# Fitting a nanobody to the helices of a PadR-like regulator

The surface covered by the binder was largely helical, with aromatic and aliphatic side chains interspersed with polar ones, several of them lysines. It belonged to an archaeal transcriptional regulator of the PadR-like family, and the binder was a 120-residue nanobody.

Target sequence: MEEKLTKENLWLYILSILKERPAYPYEIGKLIEERFGWKPARVTAYMVMRSLRAKGYVRISVRRGEDTGKMRNYYEITESGIKLLEKGLQFLEKTLESLKGEHK

Starting nanobody: QVQLQESGGGLVQPGGSLRLSCAASGSSVSNYIMGWYRQDPGKGRELVALIKKDGSTGYAGSVKGRFTISRDNAKNTVYLEMSSLKPEDTAVYYCNAVDFGAFSLFQQFWGQGTQVTVSS

Folding the sequences together gives this model.
Amino acid sequence: MEEKLTKENLWLYILSILKERPAYPYEIGKLIEERFGWKPARVTAYMVMRSLRAKGYVRISVRRGEDTGKMRNYYEITESGIKLLEKGLQFLEKTLESLKGEHK
Amino acid sequence: QVQLQESGGGLVQPGGSLRLSCAASGSSVSNYIMGWYRQDPGKGRELVALIKKDGSTGYAGSVKGRFTISRDNAKNTVYLEMSSLKPEDTAVYYCNAVDFGAFSLFQQFWGQGTQVTVSS
Repeated sequence: MEEKLTKENLWLYILSILKERPAYPYEIGKLIEERFGWKPARVTAYMVMRSLRAKGYVRISVRRGEDTGKMRNYYEITESGIKLLEKGLQFLEKTLESLKGEHK
Repeated sequence: QVQLQESGGGLVQPGGSLRLSCAASGSSVSNYIMGWYRQDPGKGRELVALIKKDGSTGYAGSVKGRFTISRDNAKNTVYLEMSSLKPEDTAVYYCNAVDFGAFSLFQQFWGQGTQVTVSS
């Protein structure tokens, strides 16, 4: 239950991954786990990604894989996605400073 | 769109008290993270206090024990009770509303500010 609350903002983790490099859909959960130490539920990751795409923060690119020759979809962050991530991270930084203080 | 209007600022002597109010209009802020920030001339805005929708709060170390944030969702209003005021609390105080969620992503609104001056 507490893990669910800390993971409510999956879009931050997805955009952070995609800011570093484009990624295939099947990689997102693994990349989050490797960097942040937990893995999102697949349904949740899919639904968040769909929202990010619909709002223009992530786009799909299709490229031919050099080793397979197959066309593959992968995700890329957009300029507006980078700006959204930056604003969200700024808010979290200030909030974390406050939350490390005492709560009532 | 959410519009925020602060009130309750003014001039007060050291050791005094003030209550700031932030009235929200346009839509309900009951699901938002509400906060008070302050800004000295020539500096960025500093978080003073925040309150989440579940009622949990956080405070800057410099104001703990002196300031209390609260919300009244029926009035769509957020308050900052300030006591034991010090000259270093002098600043413009801004109300802030943040919608931060899994699908709403990040949206932020600011009030126009209210001046608090603590001086003898």

All structures and binding outcomes here were computed, and none was measured experimentally. Numbering runs sequentially along each chain and follows no antibody scheme. Each variant was made from, and compared with, the best nanobody so far, called the reference.

## CDR2 and CDR3 along the target's C-terminal helix

For p.Leu50Asp, the predicted outcome was a large loss of affinity. Leu50, in the binder's CDR2, had rested against target Thr95, whereas the variant could not be placed reliably on the target. Burying a carboxylate where a nonpolar side chain had been was probably costly.

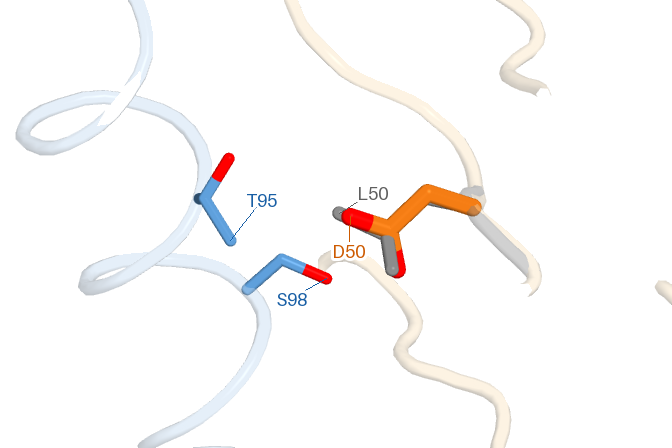
Substitution p.Leu50Asp is overlaid on the reference pose, with the old side chain gray, the new one orange, and target Thr95 and Ser98 blue. The close-ups each come from a single predicted structure, whose polar contacts are dashed; the text counts only contacts that most of the models share.

The combination p.Gly58Asp/p.Val98Ile/p.Phe106Val was expected to weaken binding greatly. In CDR3, Val98 had touched target Phe91, and Phe106 had lain against target Trp11, Lys87, Gly88 and Phe91; Gly58 in CDR2 had no consistent partner. No dependable complex emerged. Losing the aromatic ring was a plausible cause, although the three effects could not be separated.

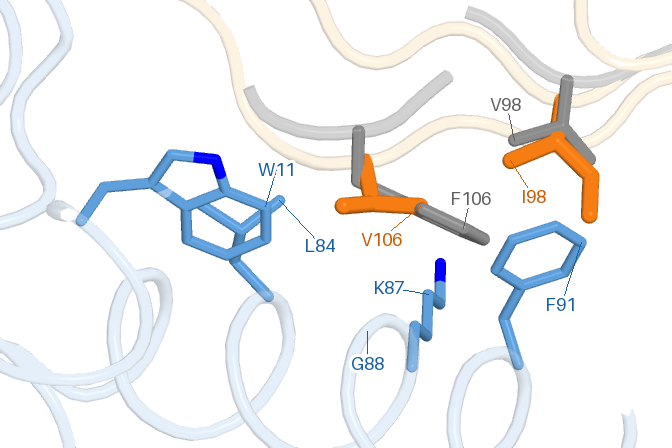
Substitutions p.Val98Ile/p.Phe106Val are overlaid on the reference pose beside target Trp11, Lys87, Gly88 and Phe91.

In the model, p.Leu50Thr seemed to diminish affinity sharply. The leucine's contact with target Thr95 gave way to an uncertain binding geometry. Because threonine is neutral, charge alone could not explain this position's sensitivity. Like aspartate, it probably offered too little nonpolar surface.

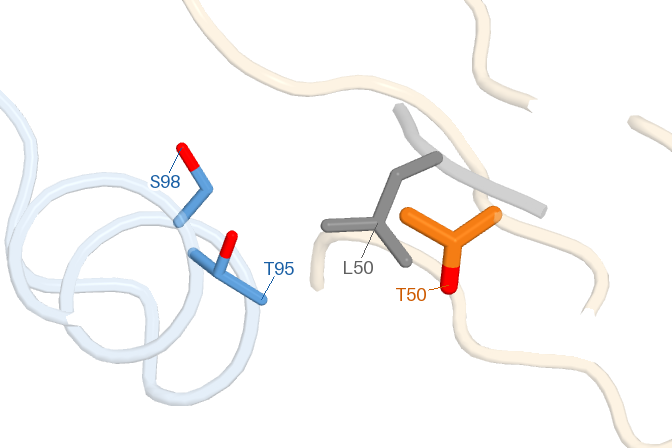
Substitution p.Leu50Thr is shown with target Thr95 and Ser98.

Given p.Gly58Phe/p.Gly101Pro/p.Phe103Leu, the variant was expected to fall far short of the reference in binding the target. The backbone of binder Gly101 had hydrogen-bonded to target Asn9 and Trp11. Binder Phe103 had covered target Met47 and Val48 while its backbone bonded to target Lys55. The variant had no well-defined orientation. Proline restricts the backbone and lacks an amide hydrogen, so it may have disrupted the loop, but either accompanying substitution could also have contributed.

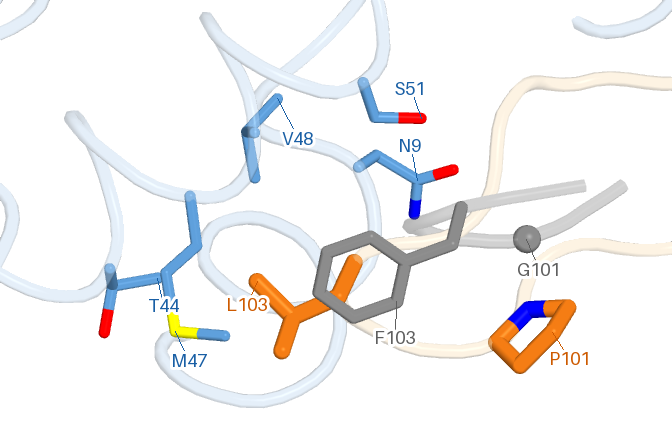
Substitutions p.Gly101Pro/p.Phe103Leu are shown with target Asn9, Met47, Val48 and Ser51.

Predicted binding with p.Leu50Phe worsened greatly. Phenylalanine kept the hydrophobic character of the leucine that had met target Thr95, yet no reliable complex was obtained. Together with aspartate and threonine, it suggested that this site required leucine's size and shape as well as its nonpolar chemistry.

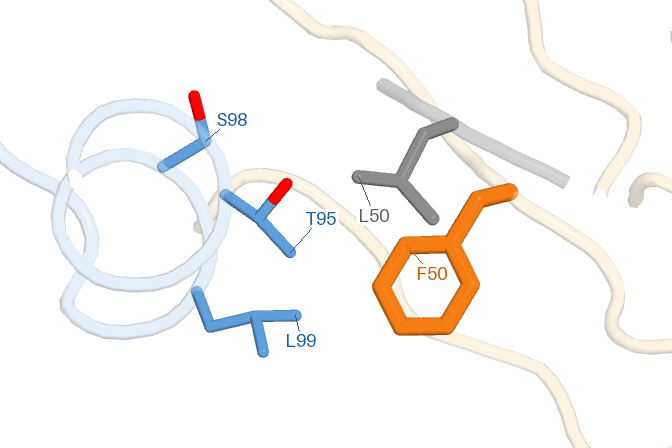
Substitution p.Leu50Phe is shown with target Thr95, Ser98 and Leu99.

Computationally, the binder carrying p.Val98Trp bound very unfavorably compared with the reference. The compact valine had sat against target Phe91, and the variant's placement was uncertain. A bulky indole probably could not fit beside a target ring already contacted by binder Ile33, Phe100 and Phe106. The starting design remained the reference.

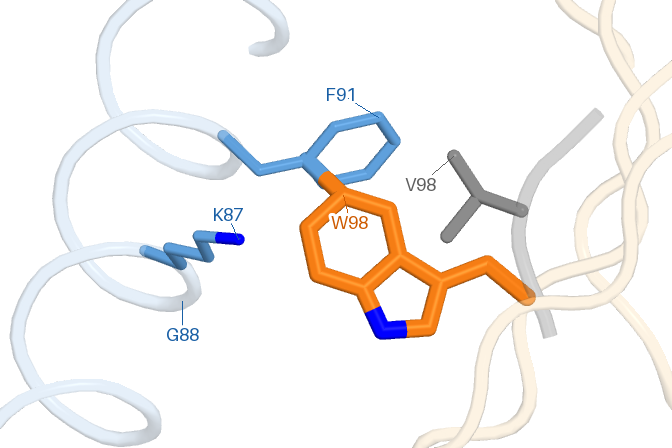
Substitution p.Val98Trp is shown with target Lys87, Gly88 and Phe91.

## The CDR3 loop around target Trp11

For p.Ala102Pro, the predicted outcome was a gain of affinity. Binder Ala102 had shared a main-chain hydrogen bond with target Glu8. Proline gave up that bond and only grazed target Glu8, Asn9, Trp11 and Val48, so the contacts did not explain the gain. Its ring may have held CDR3 in a shape suited to the target. This variant became the reference.

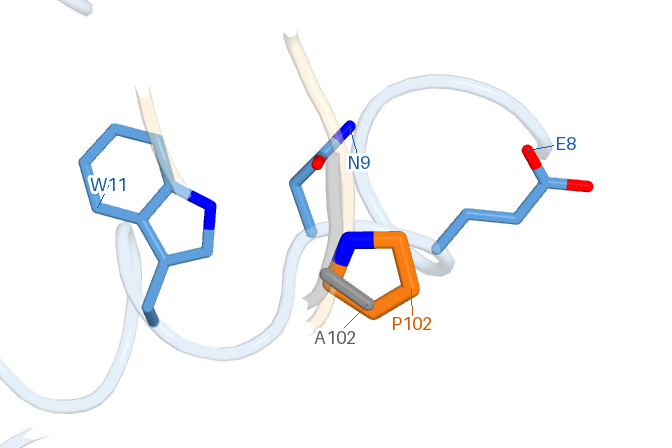
Substitution p.Ala102Pro is shown with target Glu8, Asn9 and Trp11.

The combination p.Thr57Asn/p.Leu105Val/p.Phe106Trp was expected to weaken binding severely. Binder Thr57 had only brushed target Leu99, but binder Leu105 had nestled among target Trp11, Leu52, Tyr57 and Leu84. The model found no convincing arrangement for the variant. Shortening one CDR3 side chain while enlarging its neighbor may have spoiled the fit around target Trp11, though no single cause was isolated.

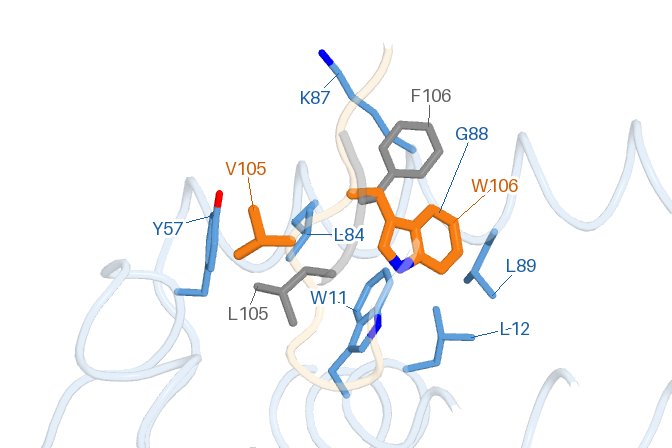
Substitutions p.Leu105Val/p.Phe106Trp are overlaid on the reference pose beside target Trp11, Tyr57, Leu84, Lys87 and Gly88.

In the model, p.Phe106Met seemed to diminish affinity greatly. The ring had spanned target Trp11, Lys87, Gly88 and Phe91, and with methionine the binder could not be positioned reliably. A glycine leaves a hollow on a helix surface, and a flat ring probably covered target Gly88 and met the nearby aromatics better than a flexible thioether could.

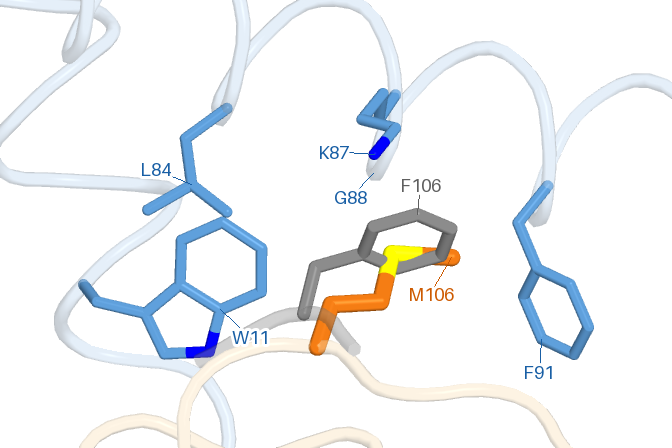
Substitution p.Phe106Met is shown with target Trp11, Lys87, Gly88 and Phe91.

Given p.Pro102Phe/p.Phe103Trp/p.Ser104Ala, the variant was expected to bind far less well than the reference. Binder Phe103 had lain on target Met47 and Val48, with backbone hydrogen bonds to target Ser51 and Lys55, while its two neighbors made only light contact. No trustworthy complex resulted. Added bulk, loss of proline's constraint or removal of the serine hydroxyl could each have unsettled the loop.

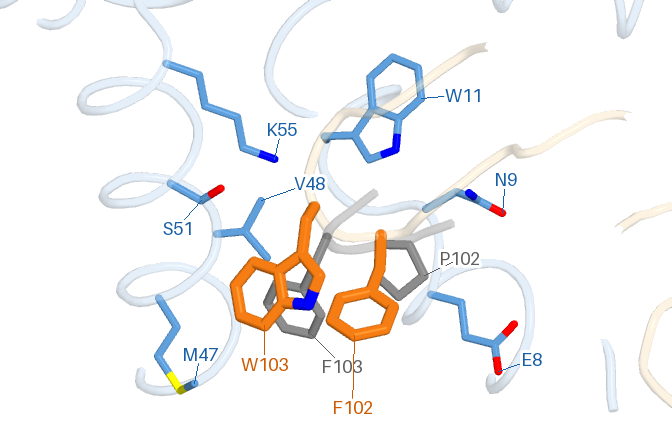
Substitutions p.Pro102Phe/p.Phe103Trp are shown with target Glu8, Trp11, Met47, Val48 and Lys55.

Predicted binding with p.Pro102Tyr/p.Phe103Met/p.Phe106Gln worsened sharply. The variant lacked the proline and the rings that had met target Met47 and Val48 at one site and target Trp11 and Phe91 at another. Its own contacts were unresolved. The result was consistent with a need for phenylalanine at binder position 106, without testing that need separately.

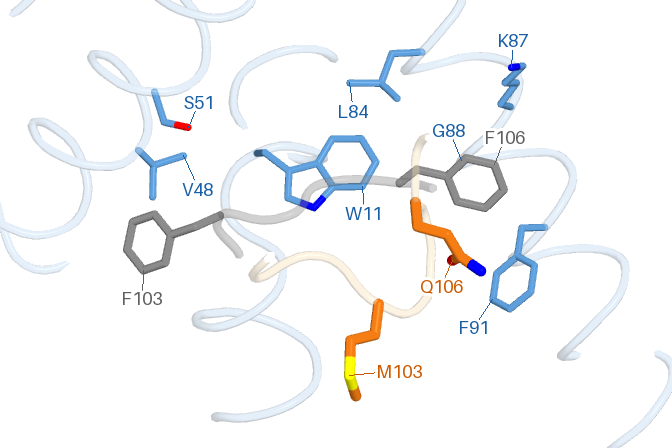
Substitutions p.Phe103Met/p.Phe106Gln are shown with target Trp11, Val48, Ser51, Gly88 and Phe91.

Computationally, the binder carrying p.Leu105Phe bound favorably compared with the reference. Phenylalanine retained leucine's contacts with target Trp11, Leu52, Tyr57 and Leu84 and also reached target Ser51 and Lys55. The larger ring apparently filled spare room in a mostly hydrophobic pocket. This variant, carrying Pro102 and Phe105, became the reference.

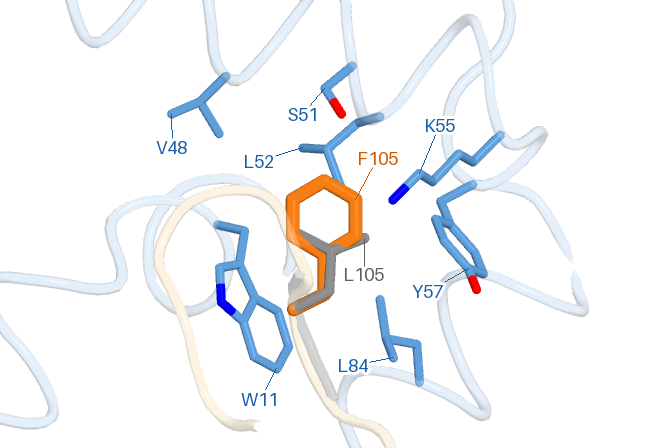
Substitution p.Leu105Phe is shown with target Trp11, Ser51, Leu52, Lys55, Tyr57 and Leu84.

## Target Phe91 and the two ends of the target chain

For p.Val98Gly, the predicted outcome was a large loss of affinity. The side chain that had met target Phe91 was gone, and the binding mode became uncertain. Glycine may have left a cavity or loosened the base of CDR3. Since tryptophan had also fared poorly, the position appeared to need intermediate bulk.

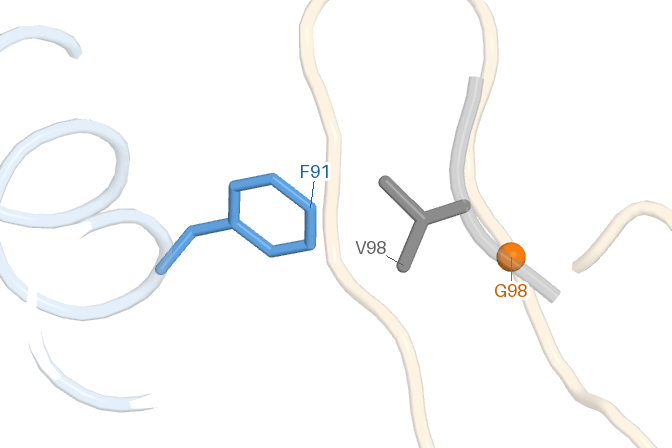
Substitution p.Val98Gly is shown with target Phe91.

The combination p.Asn31Asp/p.Lys52Met/p.Asp54Glu was expected to improve binding. In CDR2, Lys52 had scarcely reached target Met1, whereas Met52 settled against target Leu5, Thr95 and Leu99. Binder Glu54 touched target Met1, where the shorter aspartate had no steady partner, and position 31 in CDR1 made no lasting contact before or after. Elsewhere, binder Leu47 lost contact with target Ser98, and binder Phe100 with target Leu12 and Leu92.

Replacing a charge with a nonpolar side chain beside two target leucines was a plausible benefit, but no substitution was tested alone. All three were carried into the new reference.

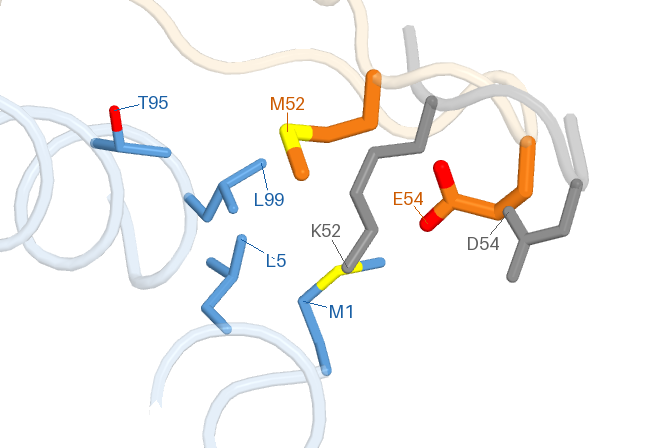
Substitutions p.Lys52Met/p.Asp54Glu are shown with target Met1, Leu5, Thr95 and Leu99.

In the model, p.Tyr59Trp seemed to leave affinity about intact. Tyr59 in CDR2 had lightly touched target Ser98, and tryptophan formed a main-chain hydrogen bond with that residue. Such a bond may add little at an interface edge, where water competes for the same groups. The reference kept its tyrosine.

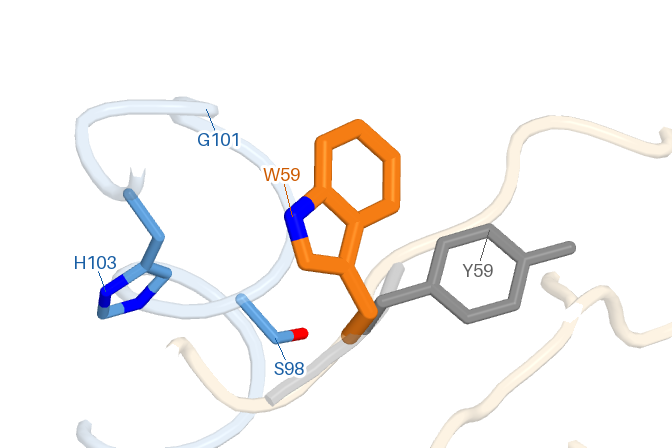
Substitution p.Tyr59Trp is shown with target Ser98, Gly101 and His103.

## CDR3 against the helix bearing target Met47 and Lys55

Given p.Gly58Ser/p.Gly101Phe/p.Phe103Lys, the variant was expected to fall far below the reference in affinity. Binder Gly58 had skimmed target Ser98 and Leu99, the backbone of binder Gly101 had bonded to target Trp11, and binder Phe103 had covered target Met47 and Val48. No reliable placement was found. Crowding at position 101, or a charge facing nonpolar residues near target Lys55, might have been responsible, but the effects were confounded.

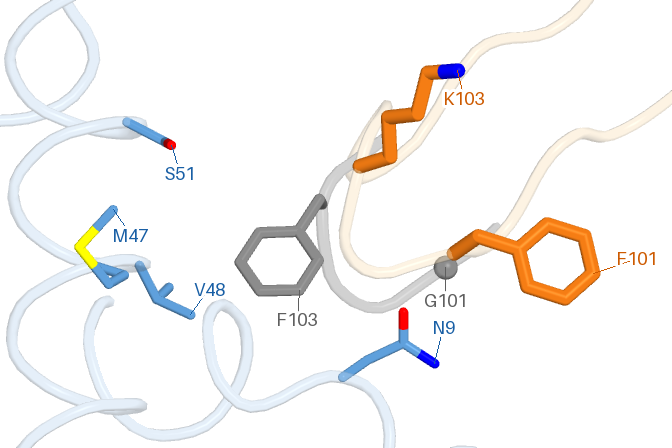
Substitutions p.Gly101Phe/p.Phe103Lys are shown with target Asn9, Met47, Val48 and Ser51.

Predicted binding with p.Phe105Ile worsened greatly. Isoleucine still touched target Trp11, Leu52, Lys55 and Leu84 and added a backbone hydrogen bond to that tryptophan, but no longer reached target Ser51 or Tyr57. The backbone bond of binder Phe103 moved from target Lys55 to Ser51, while binder Phe100 and Phe106 gained contacts with target Leu12 and Leu84, respectively. These adjustments apparently could not compensate for a less completely filled pocket, and the reference kept Phe105.

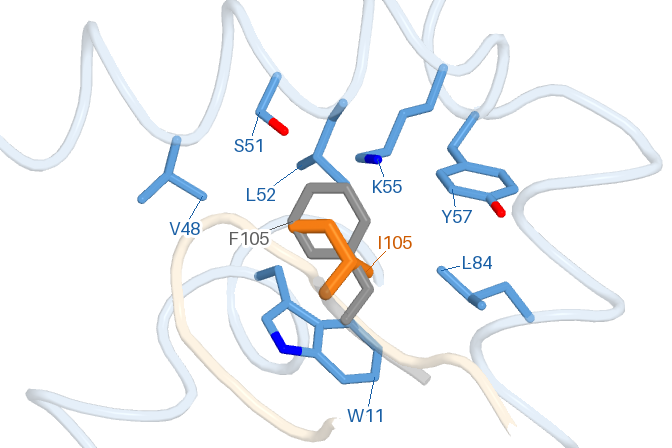
Substitution p.Phe105Ile is shown with target Trp11, Ser51, Leu52, Lys55, Tyr57 and Leu84.

## The interface as a whole

The best design overall carried p.Asn31Asp/p.Lys52Met/p.Asp54Glu/p.Ala102Pro/p.Leu105Phe. Its interface was modelled with confidence, and it was predicted to bind far better than the starting nanobody.

Final nanobody: QVQLQESGGGLVQPGGSLRLSCAASGSSVSDYIMGWYRQDPGKGRELVALIMKEGSTGYAGSVKGRFTISRDNAKNTVYLEMSSLKPEDTAVYYCNAVDFGPFSFFQQFWGQGTQVTVSS

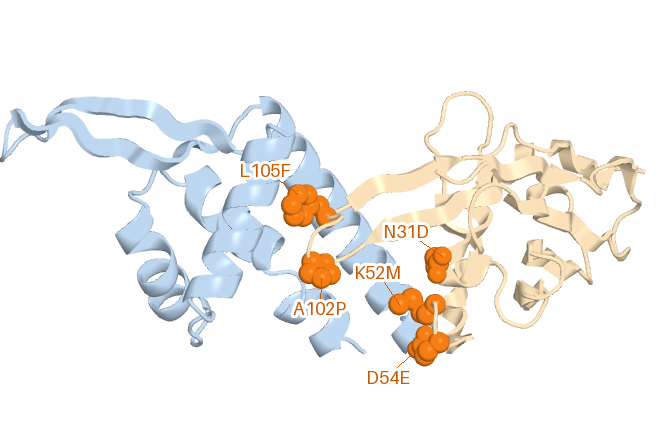
The final complex is shown with the target pale blue, the binder pale orange, and side chains that differ from the start as orange spheres.

The predictions favored an aromatic CDR3, with binder Phe100, Phe105 and Phe106 gathered around target Trp11 and binder Phe103 on target Met47 and Val48. Phenylalanine was preferred to leucine or isoleucine at position 105 and to methionine at 106. Within that loop, proline was preferred to alanine at 102, and Gly101 supplied a backbone hydrogen bond, although positions 101 and 103 were only ever changed in combinations.

Along the target's C-terminal helix, the predictions favored medium-sized nonpolar side chains: binder Val98 and the unvaried Ile33 on target Phe91, and binder Leu50 on target Thr95 and Leu99. Binder Met52 extended this patch and was favored as a set with Asp31 and Glu54. The changes to avoid were short polar residues or phenylalanine at binder position 50, either extreme of size at 98, and loss of the ring at 105 or 106.